# Design review: a nanobody against a TraE/TraK family type IV conjugative transfer system protein from *Enterobacter kobei*

Target, which may be one domain of the full protein: MTQFAASFIYWRLNVTPENIDNNQKMILGFVPSAERDELKKALDIEAERIRKAGISTQFDTKEIRVMDDGSVQYSGVLKSSTTNGVIITPMKDQEKTYRLKLSYENGVINLHSFEELQPVSTTN

Starting design, a nanobody: QVQLVESGGGLVQAGGSLRLSCAASGSISDIALMGWYRQAPGKQRELVAAIPNGGFEIYADSVKGRFTLSRDNAKNTVYLQMNSLKPEDTAVYYCNVRQDRNYWGQGTQVTVSS

Backbone model:
């Protein structure tokens, strides 16, 4: 189960304008059909933002925790850059934590949620 | 509705190769995930390889470098080329299409003898 969590983290958080559509197809393929439309709407919005703003991201995992409810948390650093077609501008690295809820049903891996967790307090 | 027919299973010596085929008929969604699962006696069914339309292949760690999944969209067929087969690969192999629900083939037996 955790080997697929790493794949979802990779596809969701290591994106460019060129790969965003394919990465999102990989993710949606593992989402149960009843849950897919809502996630697809959110992903379409993100893909438009990525393409329009020329955003590229890379996630550097620092910690993985399996929670009592069976969900998996990934904490790490999200590195970003943006381009306007002339220059590439690195953005400030951001510490991020994500929680994934997966299930395993009759050999089928389901991705039920992929959420960014809010920090308890805002600090710089 | 999706119907799946597997073929290509059989008995092979360790180190040998087999190629499985799965022909899909019916309405295949643009976001369908197609692939192969396997189940050995007394074990849970496990993913072997999968590919979404327009995406790239994902493999179980136990088969990476030995198995190759390919897809012929014109024939709605997926293939699993299995090289360097091991006795541990012995299982019933099931074709799967995942879209509005999971569709399964009947299974094809692969037996790898030492």
């Amino acid at each position: 189960m955790t080997q697929f969590a790493a794949s979802f983290i990779y596809w969701r958080l290591n994106v460019t304008p060129e790969n965003i559509d394919n990465n999102q197809k990989m993710i949606l393929g593992f989402v149960p059909s009843a849950e897919r439309d809502e996630l697809k709407k959110a992903l379409d919005i993100e893909a438009e933002r990525i393409r329009k703003a020329g955003i590229s991201t890379q996630f550097d995992t620092k910690e993985i925790r399996v929670m009592d409810d069976g969900s998996v948390q990934y904490s790490g650093v999200l590195k970003s850059s943006t381009t306007n077609g002339v220059i590439i501008t690195p953005m400030k690295d951001q510490e991020k934590t994500y929680r994934l809820k997966l299930s395993y049903e009759n050999g089928v891996i389901n991705l039920h949620s992929f959420e960014e967790l809010q920090p308890v307090s805002t600090t710089n | 509705q999706v119907q799946l027919v597997e073929s290509g299973g059989g008995l092979v010596q360790a180190g040998g190769s087999l190629r499985l085929s799965c022909a899909a008929s019916g309405s295949i969604s643009d976001i369908a995930l197609m692939g192969w699962y396997r189940q050995a006696p007394g074990k849970q069914r496990e993913l072997v390889a999968a590919i979404p339309n327009g995406g790239f292949e994902i493999y179980a760690d136990s088969v990476k470098g030995r198995f190759t999944l390919s897809r012929d969209n014109a024939k709605n067929t997926v293939y699993l080329q299995m090289n360097s087969l091991k006795p541990e690969d012995t299982a019933v192999y099931y074709c799967n299409v995942r879209q509005d629900r999971n569709y399964w083939g009947q299974g094809t037996q692969v037996t790898v003898s030492s």

All structures and binding effects described here are computed estimates from models, and none has been tested in the laboratory. Residues are numbered sequentially along each chain as shown, not by an antibody scheme.

## 1. Asn102Trp

The first candidate replaced Asn102, in the binder's CDR3, with tryptophan. It is expected to be a far weaker binder than the starting design, which remained the current lead. Asn102 had made only slight contact with the target's Val108, and the model could not place Trp102 reliably. A likely reason is size: a large aromatic side chain may be hard to fit where a small polar one had only grazed the surface.

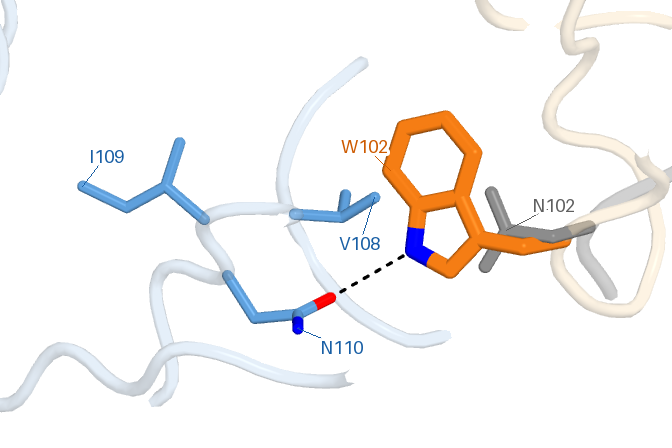
Asn102Trp in CDR3, with the old side chain in gray, the new one in orange, and the target's Val108, Ile109 and Asn110 in blue. Dashes in these pictures mark polar contacts in a single prediction; the text counts only contacts that most of the models share.

## 2. Gly54Leu

In CDR2, the substitution Gly54Leu is predicted to be severely harmful, so the current lead was kept. Gly54 lay lightly against the target's Asn22 and Lys25. The leucine had no dependable modeled position, so its new contacts cannot be described. Glycine has no side chain, and the probable problem is the added bulk at a close approach to the target.

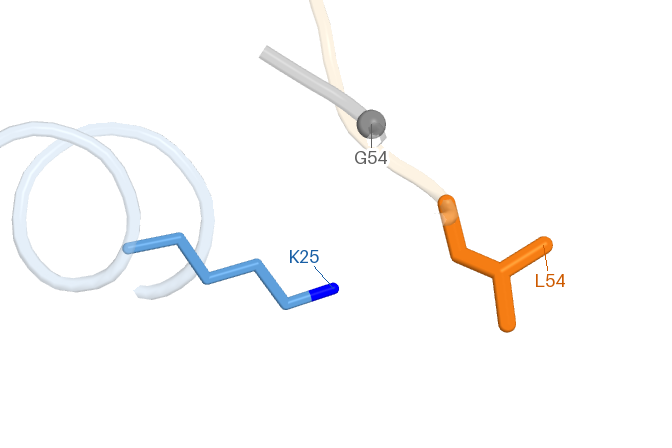
Gly54Leu in CDR2, near the target's Lys25.

## 3. Asp100Glu

This candidate lengthened an acidic side chain in CDR3, from Asp100 to glutamate. Predicted affinity is about the same as for the current lead, which stayed in place. Before and after, the backbone of residue 100 hydrogen-bonded to the target's Ser33. Glutamate also keeps the negative charge, which probably explains why so little changed.

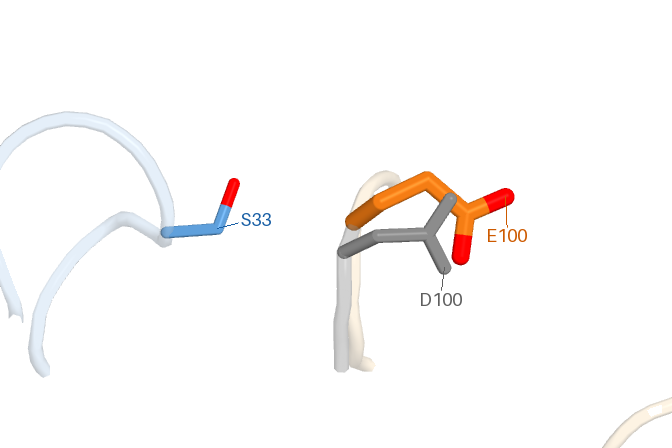
Asp100Glu in CDR3, beside the target's Ser33.

## 4. Gln99Asp with Asp100Thr

Two neighboring CDR3 substitutions were made together, Gln99Asp and Asp100Thr. The pair is computed to be unfavorable, and the current lead was not replaced. In that lead, the backbone of Gln99 hydrogen-bonded to the target's Arg36, and the backbone of Asp100 to its Ser33. Neither new residue was positioned with confidence, so both interactions are in doubt. The result belongs to the pair, and this candidate cannot show which change did the damage.

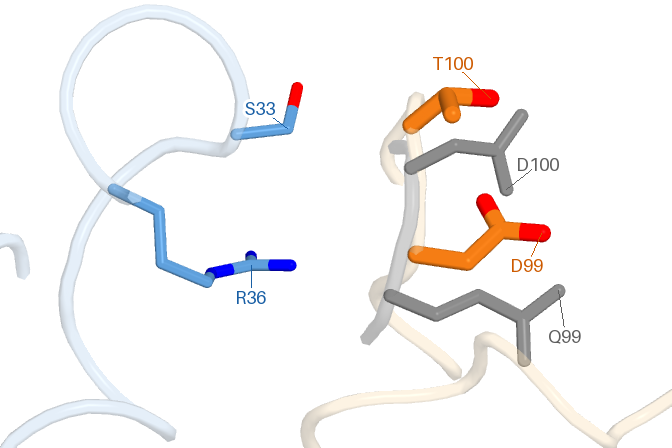
Gln99Asp and Asp100Thr in CDR3, with the target's Ser33 and Arg36.

## 5. Ile31Arg

Ile31, in CDR1, was changed to arginine. The substitution is predicted to be harmless but no improvement, and the lead was unchanged. The isoleucine had packed against the target's Arg36, whereas Arg31 made only a glancing contact with Lys40. Losing a packing contact and bringing positive charges near one another would usually be expected to cost affinity. The contacts do not explain why the prediction stayed level.

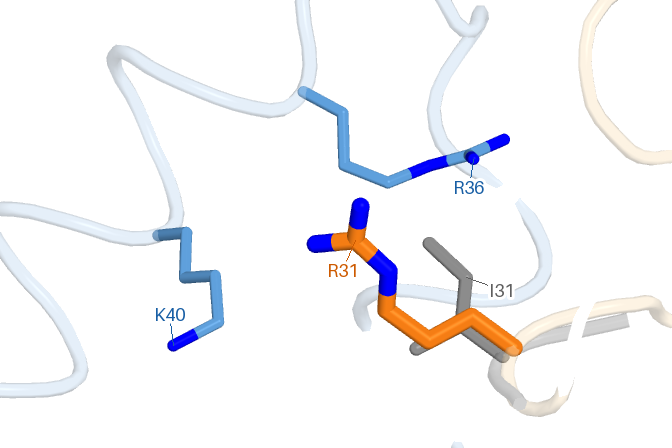
Ile31Arg in CDR1, with the target's Arg36 and Lys40.

## 6. Gly54Asp

Position 54 in CDR2 was altered again, this time from glycine to aspartate. The candidate is expected to be a weaker binder than the current lead, which was retained. Gly54 still had its light contacts with the target's Asn22 and Lys25, while Asp54 could not be placed with confidence. An acidic group near a lysine might have been attractive, yet it did not rescue the design. As with leucine, the likelier inference is that a side chain of any kind is poorly accommodated here.

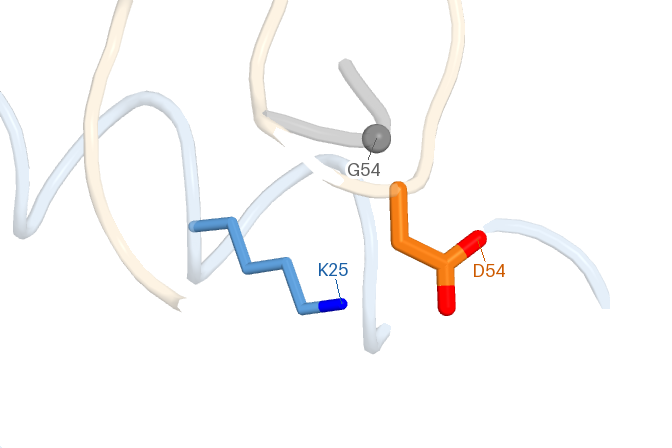
Gly54Asp in CDR2, near the target's Lys25.

## 7. Ser29Phe with Ile58Val

This candidate combined Ser29Phe in CDR1 with Ile58Val in CDR2. It is predicted to be a stronger binder, and both substitutions were carried forward in a new current lead. Residue 29 had no steady contact with the target either as serine or as phenylalanine. At position 58, isoleucine had packed on the target's Phe4 and Trp11; valine packed on Trp11, Met26 and Phe30. The smaller nonpolar side chain may suit this greasy surface, but the two changes were not separated, so neither can take the credit.

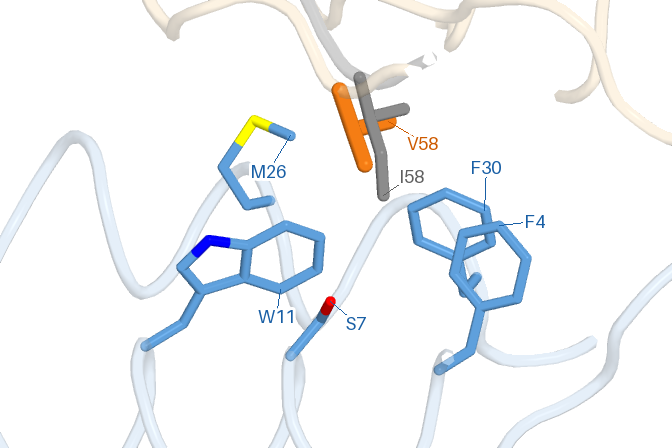
Ile58Val in CDR2, surrounded by the target's Phe4, Ser7, Trp11, Met26 and Phe30.

## 8. Pro52Ala

Pro52, in CDR2, was replaced with alanine. The substitution is computed to be favorable and became part of the current lead. Residue 52 packed on the target's Lys25 and Met26 in both versions, so the direct contacts did not change in kind. The differences appeared elsewhere: the binder's Asp30 formed a salt bridge with Lys25, Leu33 packed on Met26, and the backbone of Asp61 hydrogen-bonded to Gln3. The attraction between Asp30 and Lys25, which carry opposite charges, plausibly contributed to the gain.

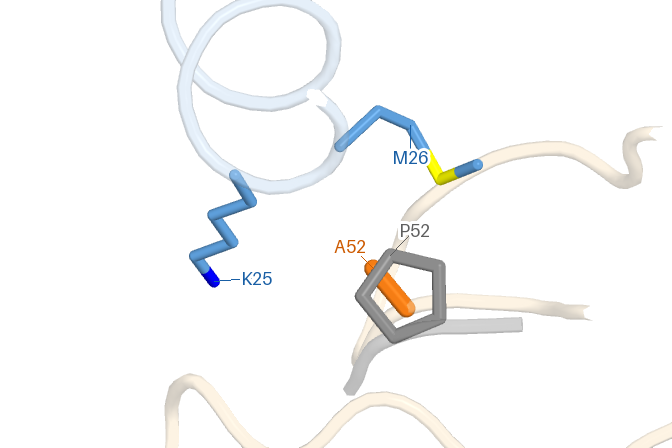
Pro52Ala in CDR2, against the target's Lys25 and Met26.

## 9. Asn53His

The next candidate carried Asn53His, also in CDR2. It is expected to bind less well than the current lead, which was kept. Asn53 had slight contact with the target's Asn22 and Lys25; His53 retained only a slight contact with Lys25. The larger ring may sit less comfortably at this polar edge than the compact asparagine amide, although such small contacts do not fully account for the drop.

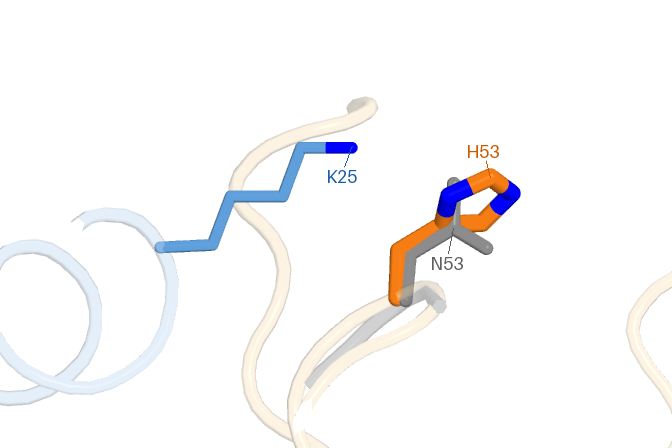
Asn53His in CDR2, near the target's Lys25.

## 10. Asp100Thr

Here Asp100Thr was made alone in CDR3. It is predicted to be strongly harmful, and the lead stayed as it was. The backbone hydrogen bond from residue 100 to the target's Ser33 survived, so its loss cannot be the cause. What did change was the charge: threonine is neutral, and the binder's Arg98 now sat close to the target's Arg36, which is also positive. Losing a negative charge in this basic neighborhood is a reasonable explanation, and it agrees with the neutral result for glutamate.

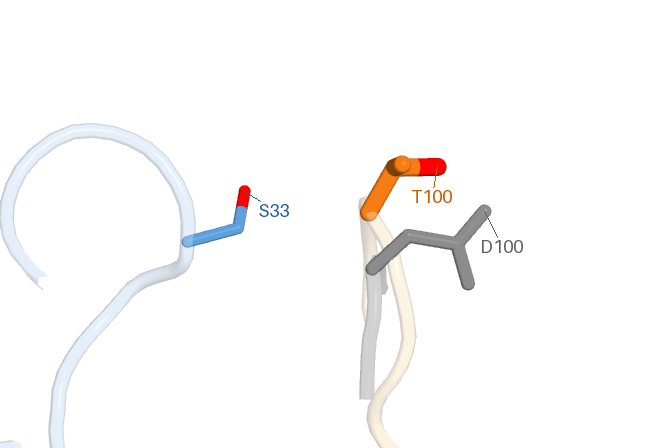
Asp100Thr in CDR3, beside the target's Ser33.

## 11. Tyr59Phe

Tyr59, near the end of CDR2, lost its hydroxyl group on substitution with phenylalanine. Predicted affinity is essentially unchanged, and the current lead was not replaced. Both side chains only brushed the target's Gln3. The hydroxyl therefore probably contributes little to binding.

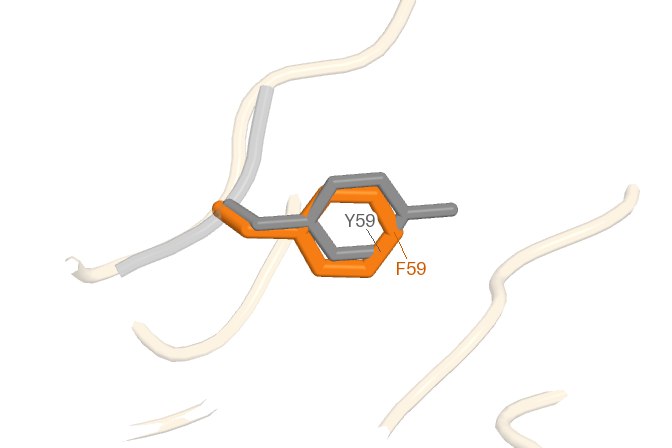
Tyr59Phe in CDR2, where no target residue is close enough to be drawn.

## 12. Tyr59Thr

A larger change at the same position, Tyr59Thr, removed the aromatic ring altogether. This too is predicted to be neutral, leaving the current lead in place. The light touch on the target's Gln3 disappeared, while the binder's Val58 gained packing on Phe4. Since neither the ring nor its hydroxyl seems to be needed, position 59 probably lies at the margin of the interface.

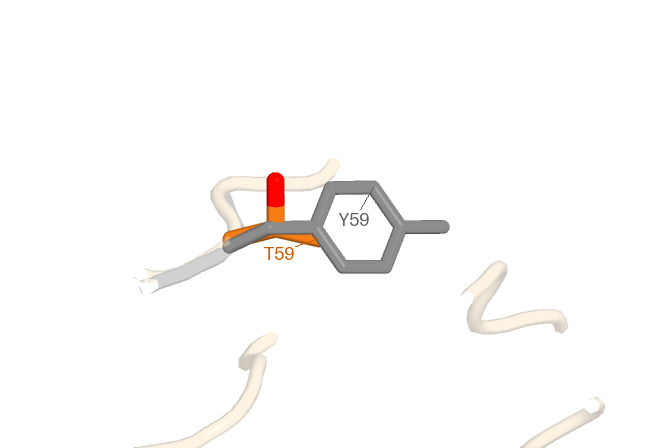
Tyr59Thr in CDR2, with no target residue near enough to be shown.

## 13. Ile31Phe

Position 31 in CDR1 was revisited, with phenylalanine in place of isoleucine. The candidate is expected to be a weaker binder, so the current lead was retained. Both side chains packed on the target's Arg36, and the binder's Val58 even gained a contact with Phe4. The contacts do not explain the loss. Size alone is not a satisfactory answer either, because the long arginine tried here earlier was predicted to be neutral.

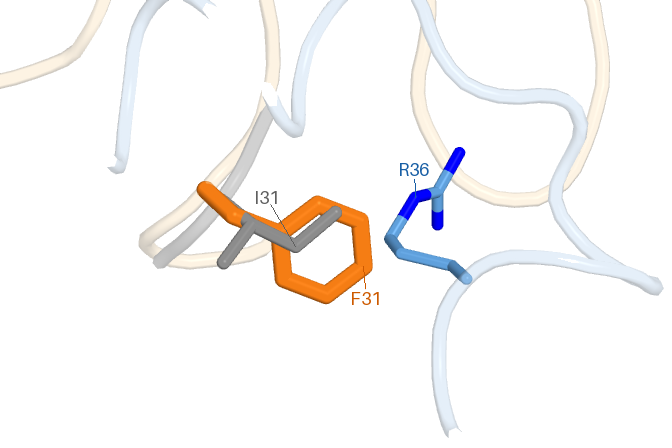
Ile31Phe in CDR1, against the target's Arg36.

## 14. Leu33Trp with Phe56Met

Two substitutions in different loops were combined, Leu33Trp in CDR1 and Phe56Met in CDR2. Predicted affinity is much lower, and the lead was unchanged. Leu33 had packed on the target's Met26, Gly29 and Phe30, and Phe56 on its Asn22, Asn23 and Met26. Neither replacement had a trustworthy modeled position. Tryptophan may be too bulky for the space that leucine filled, but the harm cannot be divided between the two changes.

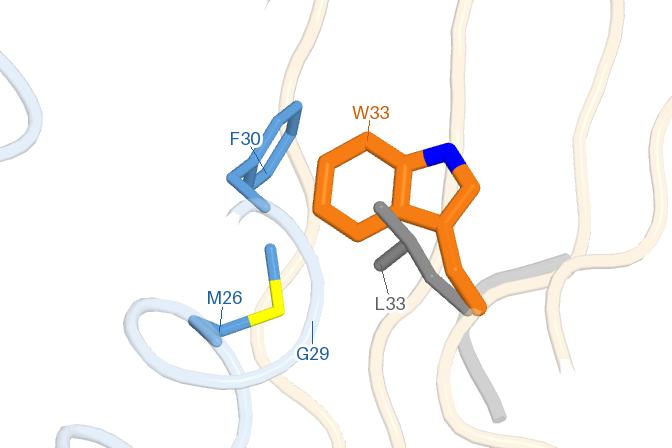
Leu33Trp in CDR1, laid onto the earlier design's pose beside the target's Met26, Gly29 and Phe30.

## 15. Phe56Pro

This candidate exchanged Phe56, in CDR2, for proline. It is predicted to be a stronger binder and became the current lead. Phe56 had packed on the target's Asn22, Asn23 and Met26. Pro56 gave up Asn23 but packed on Trp11, Asn22 and Met26, and the binder's Val58 gained contact with Phe4. A compact nonpolar side chain appears to suit the surface around Trp11 and Met26, which may account for the improvement.

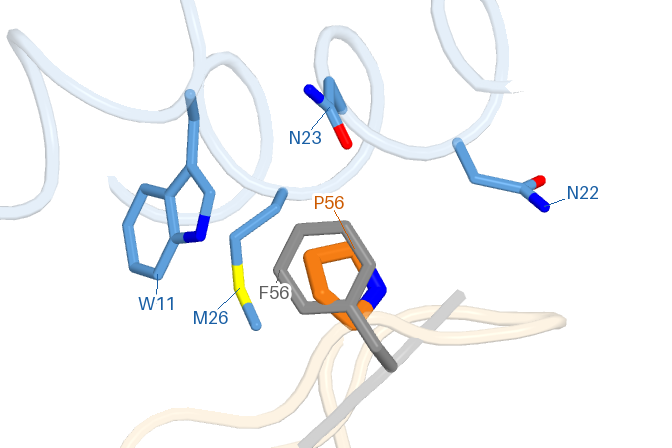
Phe56Pro in CDR2, with the target's Trp11, Asn22, Asn23 and Met26.

## 16. Ile31Leu with Arg98Lys

Ile31Leu in CDR1 was paired with Arg98Lys in CDR3. Together they are expected to make no real difference, and the current lead was kept. Leu31 packed on the target's Lys25, Leu28 and Arg36, where isoleucine had packed on Leu28 alone. Lys98 kept its packing on Phe30 and its hydrogen bond to Asn110, but lost the side-chain hydrogen bonds that Arg98 had made to the backbone of Gly29, Phe30 and Ile109. The binder's Tyr37 gained one to the backbone of Ile109. These gains and losses may offset one another, though the separate effects are unknown.

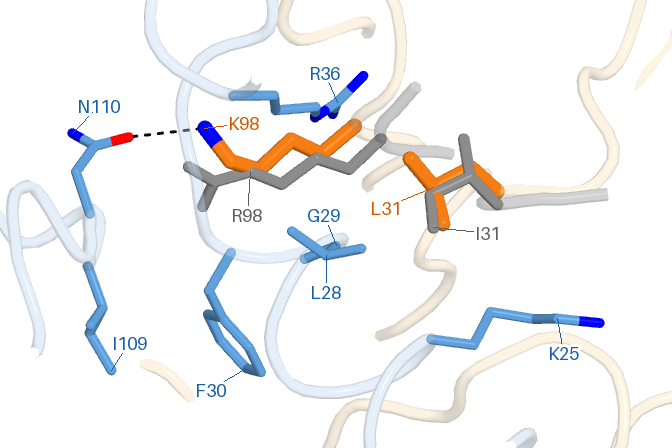
Arg98Lys and Ile31Leu, with the target's Lys25, Leu28, Gly29, Phe30, Arg36, Ile109 and Asn110.

## 17. Val58Phe

The last candidate put phenylalanine at position 58 in CDR2. It is predicted to be about as good as the current lead, which was not replaced. Val58 had packed on the target's Phe4, Trp11, Met26 and Phe30. Phe58 kept Phe4 and Trp11, gained Gln3 and Ser7, and lost Met26 and Phe30. One set of largely nonpolar contacts was exchanged for another, which may be why the prediction did not move.

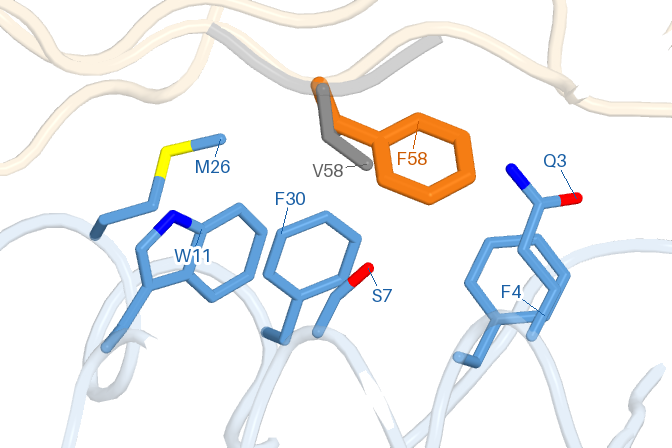
Val58Phe in CDR2, with the target's Gln3, Phe4, Ser7, Trp11, Met26 and Phe30.

## The overall best design

The best design is the one that emerged from Phe56Pro. It carries Ser29Phe, Pro52Ala, Phe56Pro and Ile58Val, and is predicted to bind far more strongly than the starting design.

Final design: QVQLVESGGGLVQAGGSLRLSCAASGSIFDIALMGWYRQAPGKQRELVAAIANGGPEVYADSVKGRFTLSRDNAKNTVYLQMNSLKPEDTAVYYCNVRQDRNYWGQGTQVTVSS

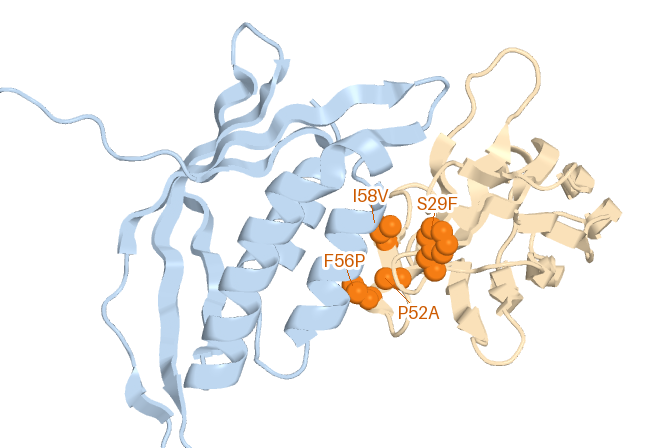
The whole final complex, with the target in pale blue, the binder in pale orange, and the side chains that differ from the start as orange spheres.

## What this target wants from a binder

The predictions favor compact, nonpolar side chains from CDR1 and CDR2 against the target's Phe4, Trp11, Met26 and Phe30. In the best design, Leu33, Ala52, Pro56 and Val58 fill this role. Alanine at 52 and proline at 56 each improved the prediction alone. Valine at 58 arrived with Ser29Phe, so its own share is uncertain; phenylalanine there was also tolerated. Leucine at 33 looks worth keeping, but its replacement was tested only alongside another change.

Charge matters at the edges. An acidic residue at 30 can pair with the target's Lys25, and one at 100 is favored near Arg36: glutamate was tolerated there, whereas threonine alone was strongly unfavorable. Arg98 reaches the backbone of Gly29, Phe30 and Ile109 as well as Asn110. Lysine may substitute, though it was tried only together with Ile31Leu.

The predictions advise against any side chain at Gly54, where both leucine and aspartate were harmful, and against tryptophan at 102 or histidine at 53. Position 31 tolerated arginine but not phenylalanine, for reasons that remain unclear. Position 59 accepted every change tried, so it offers room to adjust other properties at little predicted cost to binding.